A tyrosine in a loop between two helices marks this site on an RraA-like protein from Eurotiomycetidae. The site also includes greasy helical surfaces and a strand available for backbone pairing. The binder is a 66-residue miniprotein.

Target sequence: MPTTLEEKLAILQNYSACDVSDALLKLQPQTPGTPARAGYLADLTLHPSPSPINHPKIKTIAPASTIKFLPKNAPDPPLPLPTQTHHPTLIPKSTPWADLTPAHTIMVLEQPPHQHCAVVGGINALRMKQLGARGVVVGGRVRDMAEIGASGLGVWARGGSTIGSGAEARAGVWGGG

Starting binder: GKRRRIFVIIDSSDDGSVRTEEELYTDVDENGKTAFQRLVDFLNSLLYPSDDSDDSVIVPLGVKSN

Structure prediction before any mutation:
């Protein structure tokens, strides 16, 4: 069995995301009436949209580092006890959330539902790229498409926005590095 | 101090396949296992580790983009 992170990533490079989903479906418990999702993160597209003729073929596999955004005026939540996969901490107000980016990770950002603001803009995309992010997955909205495109960072999101995050959201919880 | 890590797979290829169907499901290695069975065994070992080694334990997440 592979014993290092690098060896584990090399194994996964030999398989497509579809292969991994098919294998995970073999391992998931059968629960009547509840469809298996195989860990799939739905409804995400690359931002900015690539050219249909020359869009990049991207395959990136990396560990996750997570940021949970909260509604702007929500109090800090109680944190769950750490698990083997999740060690949440509150993000200090003095710490820009993008500064928490560990090198060689994919950042996974969760935005509160029903918001219209973006949680990632051009400055944060550039910062995450500079810190070594391999990509960013946003369950929410992003803005500054020209700057994101120029950054070289792949950003997958559910939609765009023109509104900065300070209107509706704040970074609240980091899942650890 | 060991922490399990969640991996994200971003795979935007429409034809996604690294292997032919024969290579994945039919060809067997010296232990009689197909490449797909080896993937299943590998993921199972990540989800249910057999010891307290230093290795990270991985729960894969997949992303497919258009």
């Amino acid at each position: 069995m592979p014993t290092t992170l690098e060896e584990k990533l090399a194994i996964l490079q030999n398989y497509s995301a579809c292969d991994v989903s098919d294998a995970l479906l073999k391992l998931q418990p059968q629960t009547p009436g509840t469809p298996a999702r195989a860990g799939y993160l739905a409804d995400l597209t690359l931002h900015p949209s690539p050219s249909p003729i020359n869009h990049p073929k991207i395959k990136t596999i990396a560990p996750a580092s997570t940021i949970k955004f909260l509604p702007k005026n929500a109090p800090d939540p109680p944190l769950p006890l750490p698990t083997q996969t999740h060690h949440p901490t509150l993000i200090p107000k003095s710490t820009p959330w993008a500064d928490l980016t560990p090198a060689h990770t994919i950042m996974v950002l969760e935005q509160p539902p029903h918001q219209h603001c973006a949680v990632v803009g051009g400055i944060n995309a550039l910062r995450m790229k500079q810190l070594g992010a391999r990509g960013v997955v946003v369950g929410g909205r992003v803005r500054d498409m020209a700057e994101i495109g120029a950054s070289g960072l792949g950003v997958w999101a559910r939609g765009g926005s023109t509104i900065g995050s300070g209107a509706e959201a704040r970074a609240g919880v980091w899942g650890g590095g | 101090g060991k922490r399990r890590r969640i991996f994200v797979i971003i795979d935007s290829s429409d034809d996604g396949s690294v292997r032919t169907e024969e290579e994945l499901y039919t060809d067997v290695d010296e232990n009689g296992k197909t490449a797909f069975q080896r993937l299943v065994d590998f993921l199972n070992s990540l989800l249910y580790p057999s010891d307290d080694s230093d290795d990270s334990v991985i729960v894969p997440l997949g992303v497919k983009s258009n």

Every structure and outcome here is computed, and none comes from an experiment. The binder's first strand pairs with target T60 to A64, its second helix lies across target K8 to L27, and its second strand runs past target L41. Each trial alters the parent sequence, the best design up to that point.

## Trial 1: S12F and L43Y

Binder S12 hydrogen-bonds to the backbone of target I58, and binder L43 rests on target L24. Making both aromatic is predicted to impair binding. The variant cannot be placed reliably, so the cause is unclear.

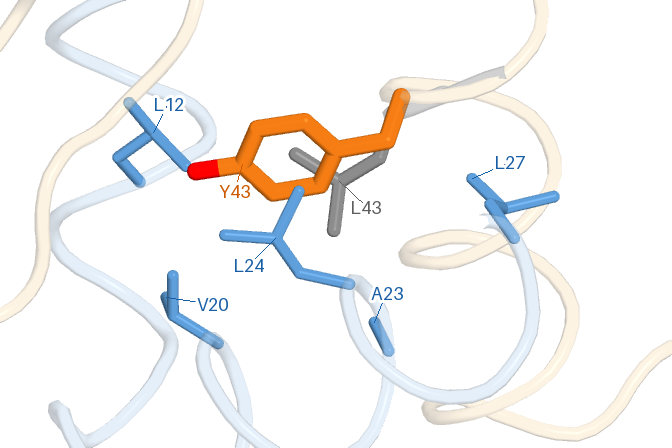
L43Y near target V20, A23 and L24, with the old side chain gray, the new one orange and target residues blue. Each close-up shows one of several predicted models, with close polar atoms joined by dashes; the description keeps to bonds found in a majority of the models.

## Trial 2: I6N and L43I

Binder I6 pairs with target A64 and packs against A64 and T85, while binder L43 meets target L24. The variant is predicted to bind more weakly. Asparagine keeps only the backbone bond, and isoleucine shifts to target V20 and L27. Lost nonpolar packing on the strand may contribute.

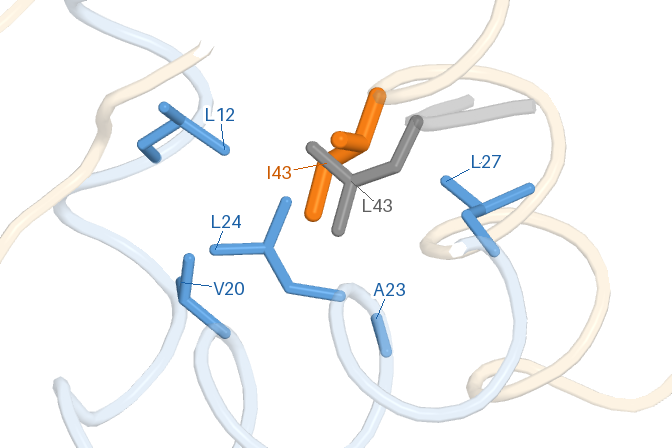
L43I with target V20, L24 and L27.

## Trial 3: R3K and F7Q

Binder R3 grazes target Q84, and binder F7 lies against target L5, L9 and A62. These substitutions are computed to be unfavorable. Lysine reaches target H86, while glutamine touches target L9 and P63. A polar amide probably covers this greasy patch less well than a phenyl ring.

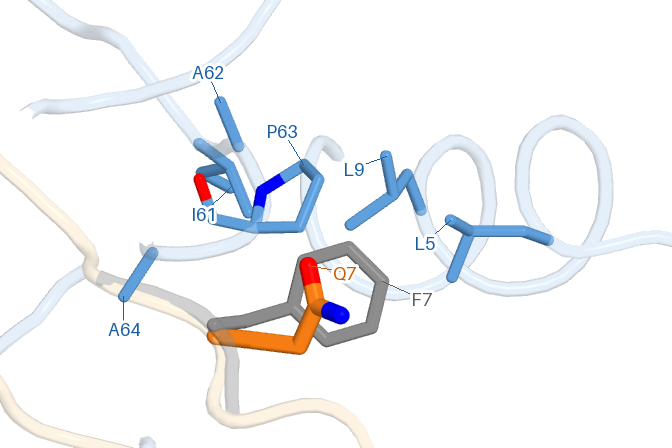
F7Q with target L5, L9, A62 and P63.

## Trial 4: R4T and A35W

Binder R4 hydrogen-bonds to target Q84, and the backbone of binder A35 bonds to target Y15. The pair is predicted to diminish binding. No dependable structure emerges to show which substitution is responsible.

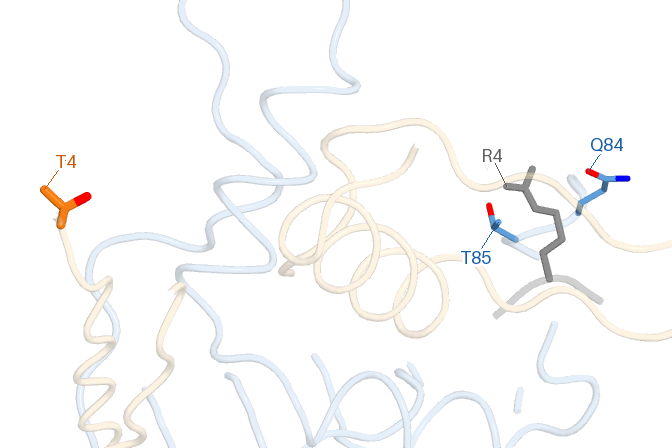
R4T near target Q84 and T85, with the variant laid onto the earlier design's pose.

## Trial 5: L47W and S65F

Binder L47 touches target L27, and binder S65 touches target W156. Predicted binding is essentially unchanged, and neither substitution is kept. Tryptophan adds target L24, and phenylalanine moves to target L46, P50 and P56. The second strand loses contacts with target L41, perhaps offsetting these gains.

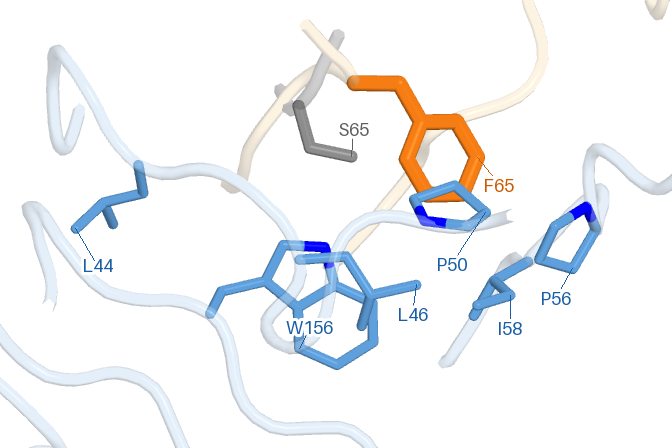
S65F with target L46, P50, P56 and W156.

## Trial 6: I6L and A35F

Binder I6 packs on target A64 and T85, while binder A35 offers its backbone to target Y15. Together the substitutions are predicted to impair binding. Leucine retains strand pairing but loses the packing. Phenylalanine leans on Y15, but the hydrogen bond disappears and binder L24 leaves that tyrosine. Either disturbance could explain the result.

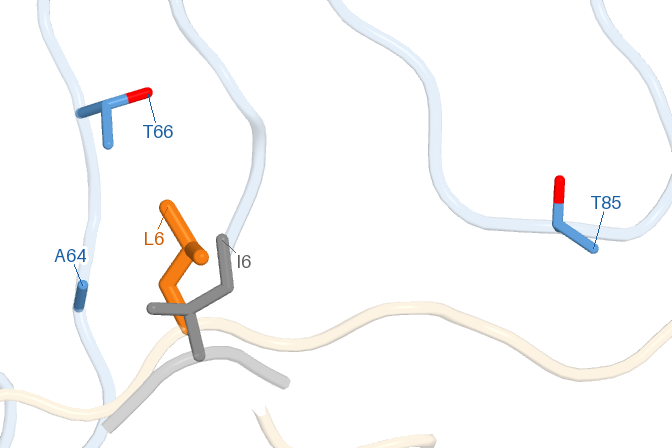
I6L with target A64, T66 and T85.

## Trial 7: F36A and L39F

Binder F36 covers target D22, A23 and K26, and binder L39 sits among target Y15, D19 and A23. The changes are computed to be strongly unfavorable, and the binding mode becomes uncertain. Removing one ring may leave a gap, while adding the other may crowd the helix.

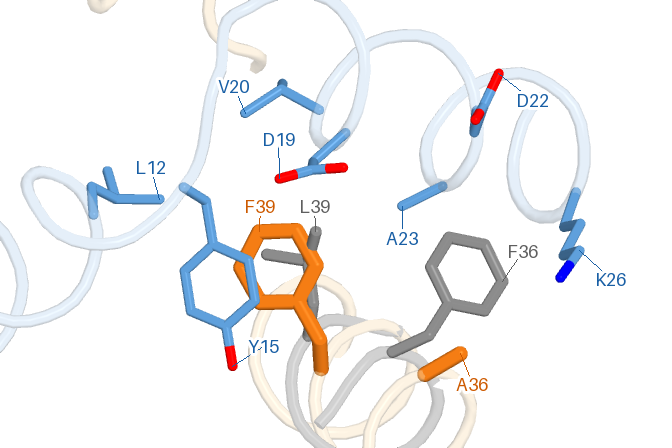
L39F and F36A with target Y15, D19, D22, A23 and K26.

## Trial 8: P60I and V63I

Binder P60 only brushes target V20 and L24, while binder V63 packs against target L41, L44 and V137. This variant is predicted to bind more tightly and becomes the parent sequence. Binder I60 now packs on V20 and L24, and binder I63 reaches target W156. Isoleucine suits both strands and greasy surfaces, so either substitution could help.

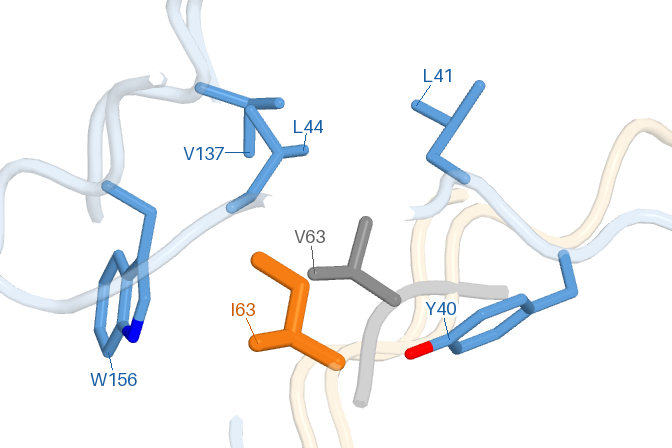
V63I with target L41, L44, V137 and W156.

## Trial 9: R19K and R38M

Binder R19 bonds to the backbone of target N14 and lies on target Y15, which binder R38 scarcely reaches. Computed binding hardly moves, so the parent sequence stays. Lysine keeps the packing without the bond, and methionine remains peripheral. New backbone bonds from binder G62 may compensate.

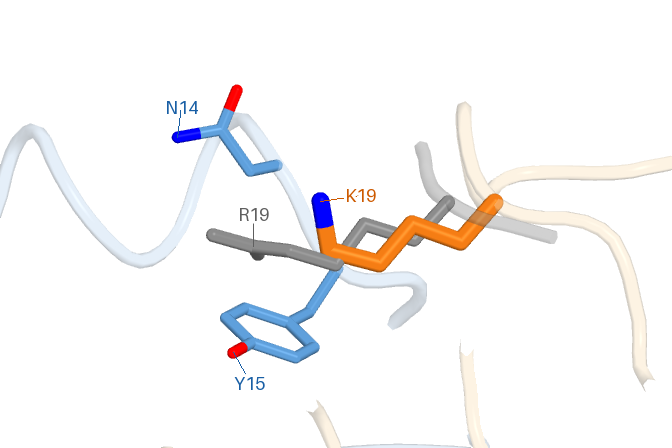
R19K with target N14 and Y15.

## Trial 10: L43R and L47V

Binder L43 packs on target L24, and binder L47 lightly touches target L24 and L27. The substitutions are predicted to diminish binding sharply. Arginine shifts to L27, and valine makes no lasting contact. A charge in this nonpolar patch is a likely cost, even though binder R19 gains a salt bridge to target D19.

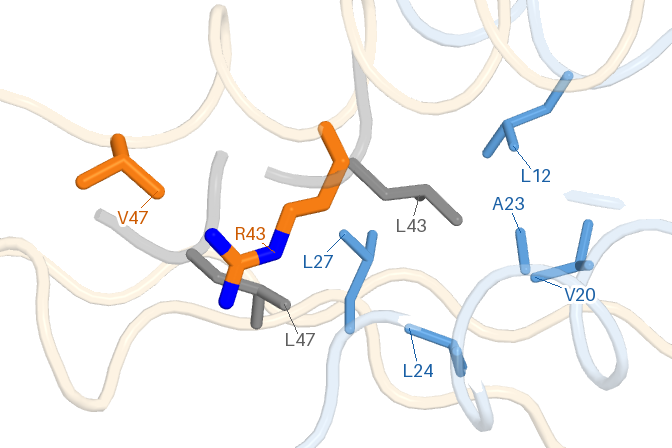
L43R and L47V with target V20, L24 and L27.

## Trial 11: D11S and F42Q

Binder D11 bonds to the backbone of target A17 and packs on A17 and K59. Binder F42 spans target P2, K8, I11 and L12. Weaker binding is predicted for the variant. Serine retains only K59, and glutamine only K8 and I11, so both the lost bond and the reduced nonpolar cover may matter.

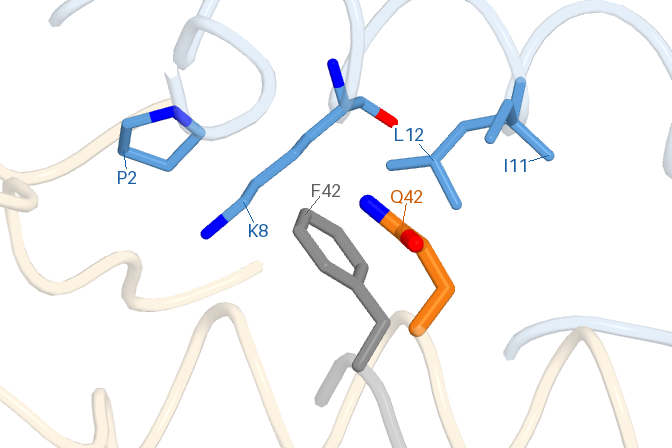
F42Q with target P2, K8, I11 and L12.

## Trial 12: L39Y and N44Y

Binder L39 nestles among target Y15, D19, V20 and A23, and binder N44 touches target L27. The two tyrosines are predicted to impair binding severely, and no trustworthy arrangement is found. Both aromatic replacements of L39 accompany large predicted losses, suggesting limited room, although neither is tested alone.

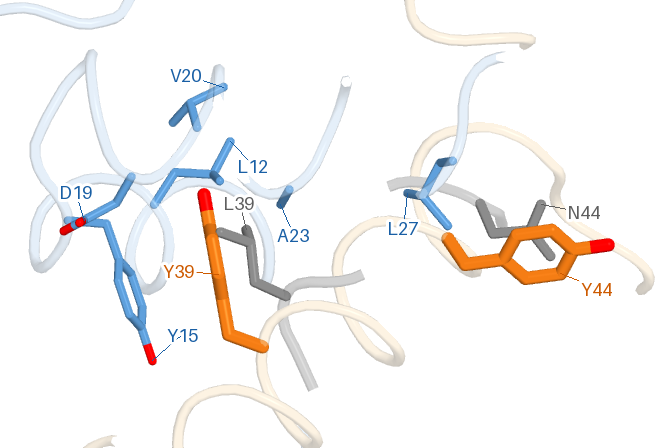
L39Y and N44Y with target Y15, D19, A23 and L27.

## Trial 13: R5K and D15W

Binder R5 skims target L5 and H86, and binder D15 forms a salt bridge with target K57. The pair is computed to be about neutral and is not retained. Lysine packs on target P63, while tryptophan merely grazes target S16. The salt bridge appears dispensable in this combination.

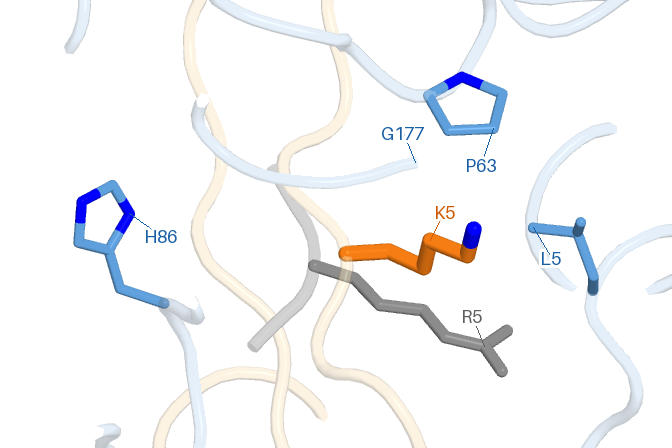
R5K with target L5, P63 and H86.

## Trial 14: I9L and L43F

Binder I9 contacts target A17, V20 and I61, and binder L43 contacts target L24. Binding is predicted to stay much the same, leaving the parent sequence in place. Leucine trades A17 for target K59, and phenylalanine spreads over target L12, V20, A23 and L24. Position 43 seems to tolerate a nonpolar ring, though the added contact brings no net gain.

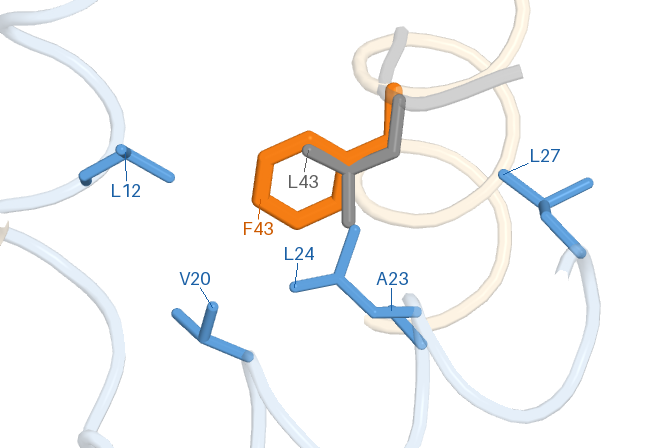
L43F with target L12, V20, A23 and L24.

## Trial 15: V18S and G62V

Binder V18 packs on target N14, while binder G62 hardly touches target Y40 and L41. These substitutions are predicted to boost binding greatly, and both enter the parent sequence. Serine makes no steady contact. Binder V62 packs against target A17 and G39 and forms backbone bonds with G39 and L41. Valine plausibly fills a gap and steadies the strand where glycine is flexible, though serine may also contribute.

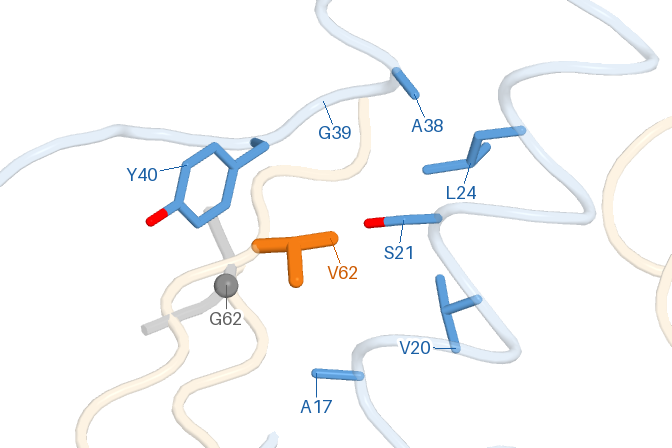
G62V with target A17, V20, G39 and Y40.

## Trial 16: F7Y and F42Y

Binder F7 rests on target L5, E6, L9, A62 and P63, and binder F42 on target K8, L9, I11 and L12. Adding a hydroxyl to each ring is computed to be highly unfavorable. Binder Y7 keeps most of its neighbors, whereas binder Y42 touches only target P2 and I11. Burying polar groups against these leucines is probably costly.

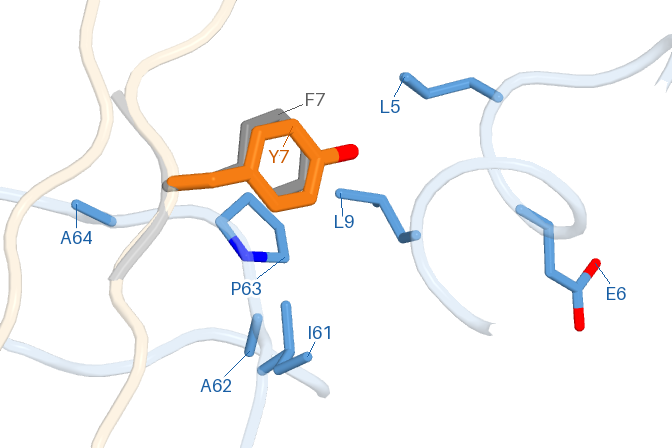
F7Y with target L5, L9, A62 and P63.

## Trial 17: R5Q and V62G

Binder R5 packs on target L5, while binder V62 packs on target A17 and G39 and pairs with G39 and L41. The variant is predicted to bind more weakly. Glutamine gains a hydrogen bond to target K8, but glycine holds no stable contact. This supports a role for valine at 62 without isolating it.

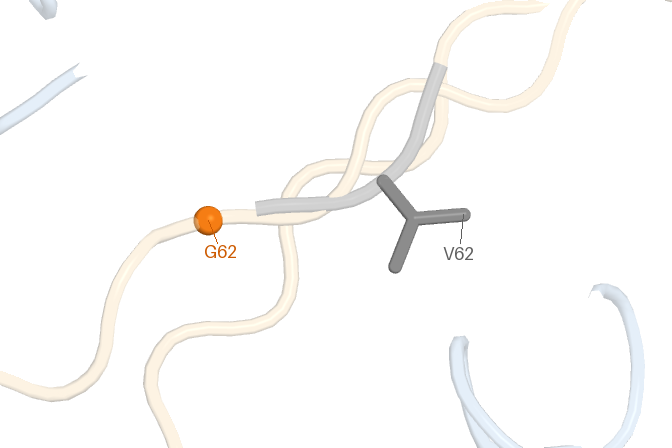
V62G, with the old binder laid onto the new pose and no target residue close enough to draw.

## Trial 18: S56P and I58T

Binder S56 has no persistent target contact, and binder I58 touches target L5. The pair is predicted to improve binding and is carried forward. Neither new residue holds on to the target, so direct contacts do not explain the gain. Proline might stiffen the loop leading into the second strand.

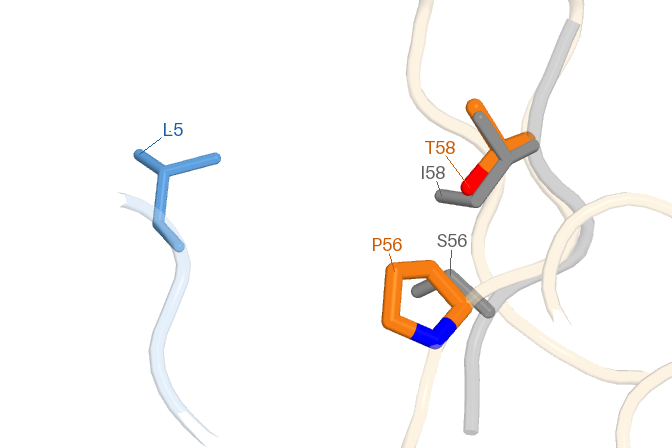
I58T and S56P with target L5.

## What the target wants

The best design carries V18S, S56P, I58T, P60I, G62V and V63I. It is predicted to bind far more tightly than the starting binder, with a confidently modelled interface.

Final binder: GKRRRIFVIIDSSDDGSSRTEEELYTDVDENGKTAFQRLVDFLNSLLYPSDDSDDPVTVILVIKSN

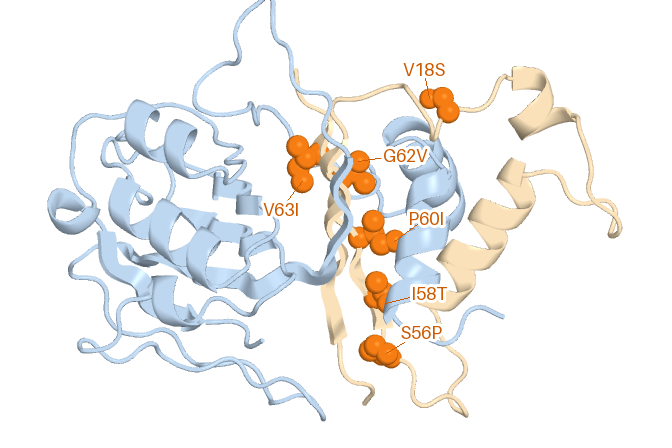
The final complex, with the target pale blue, the binder pale orange and side chains that differ from the start as orange spheres.

The predictions favor backbone pairing supported by nonpolar packing. Binder I6, V8, I10 and S12 pair with target A64, A62, T60 and I58, and binder D11 bonds to the backbone of target A17. On the second strand, branched nonpolar side chains are favored: binder I60 on target L24, binder V62 at target A17 and G39, and binder I63 against target L41, L44, V137 and W156.

Against the target's helices, the predictions favor phenylalanine at binder positions 7, 36 and 42, leucine at 39, and leucine or phenylalanine at 43. Alanine at binder position 35 preserves the backbone bond to target Y15.

Changes to avoid include glutamine or tyrosine at binder positions 7 and 42, rings at 35 and 39, arginine at 43 and glycine at 62. Because every substitution is tested with a partner, these preferences remain inferences.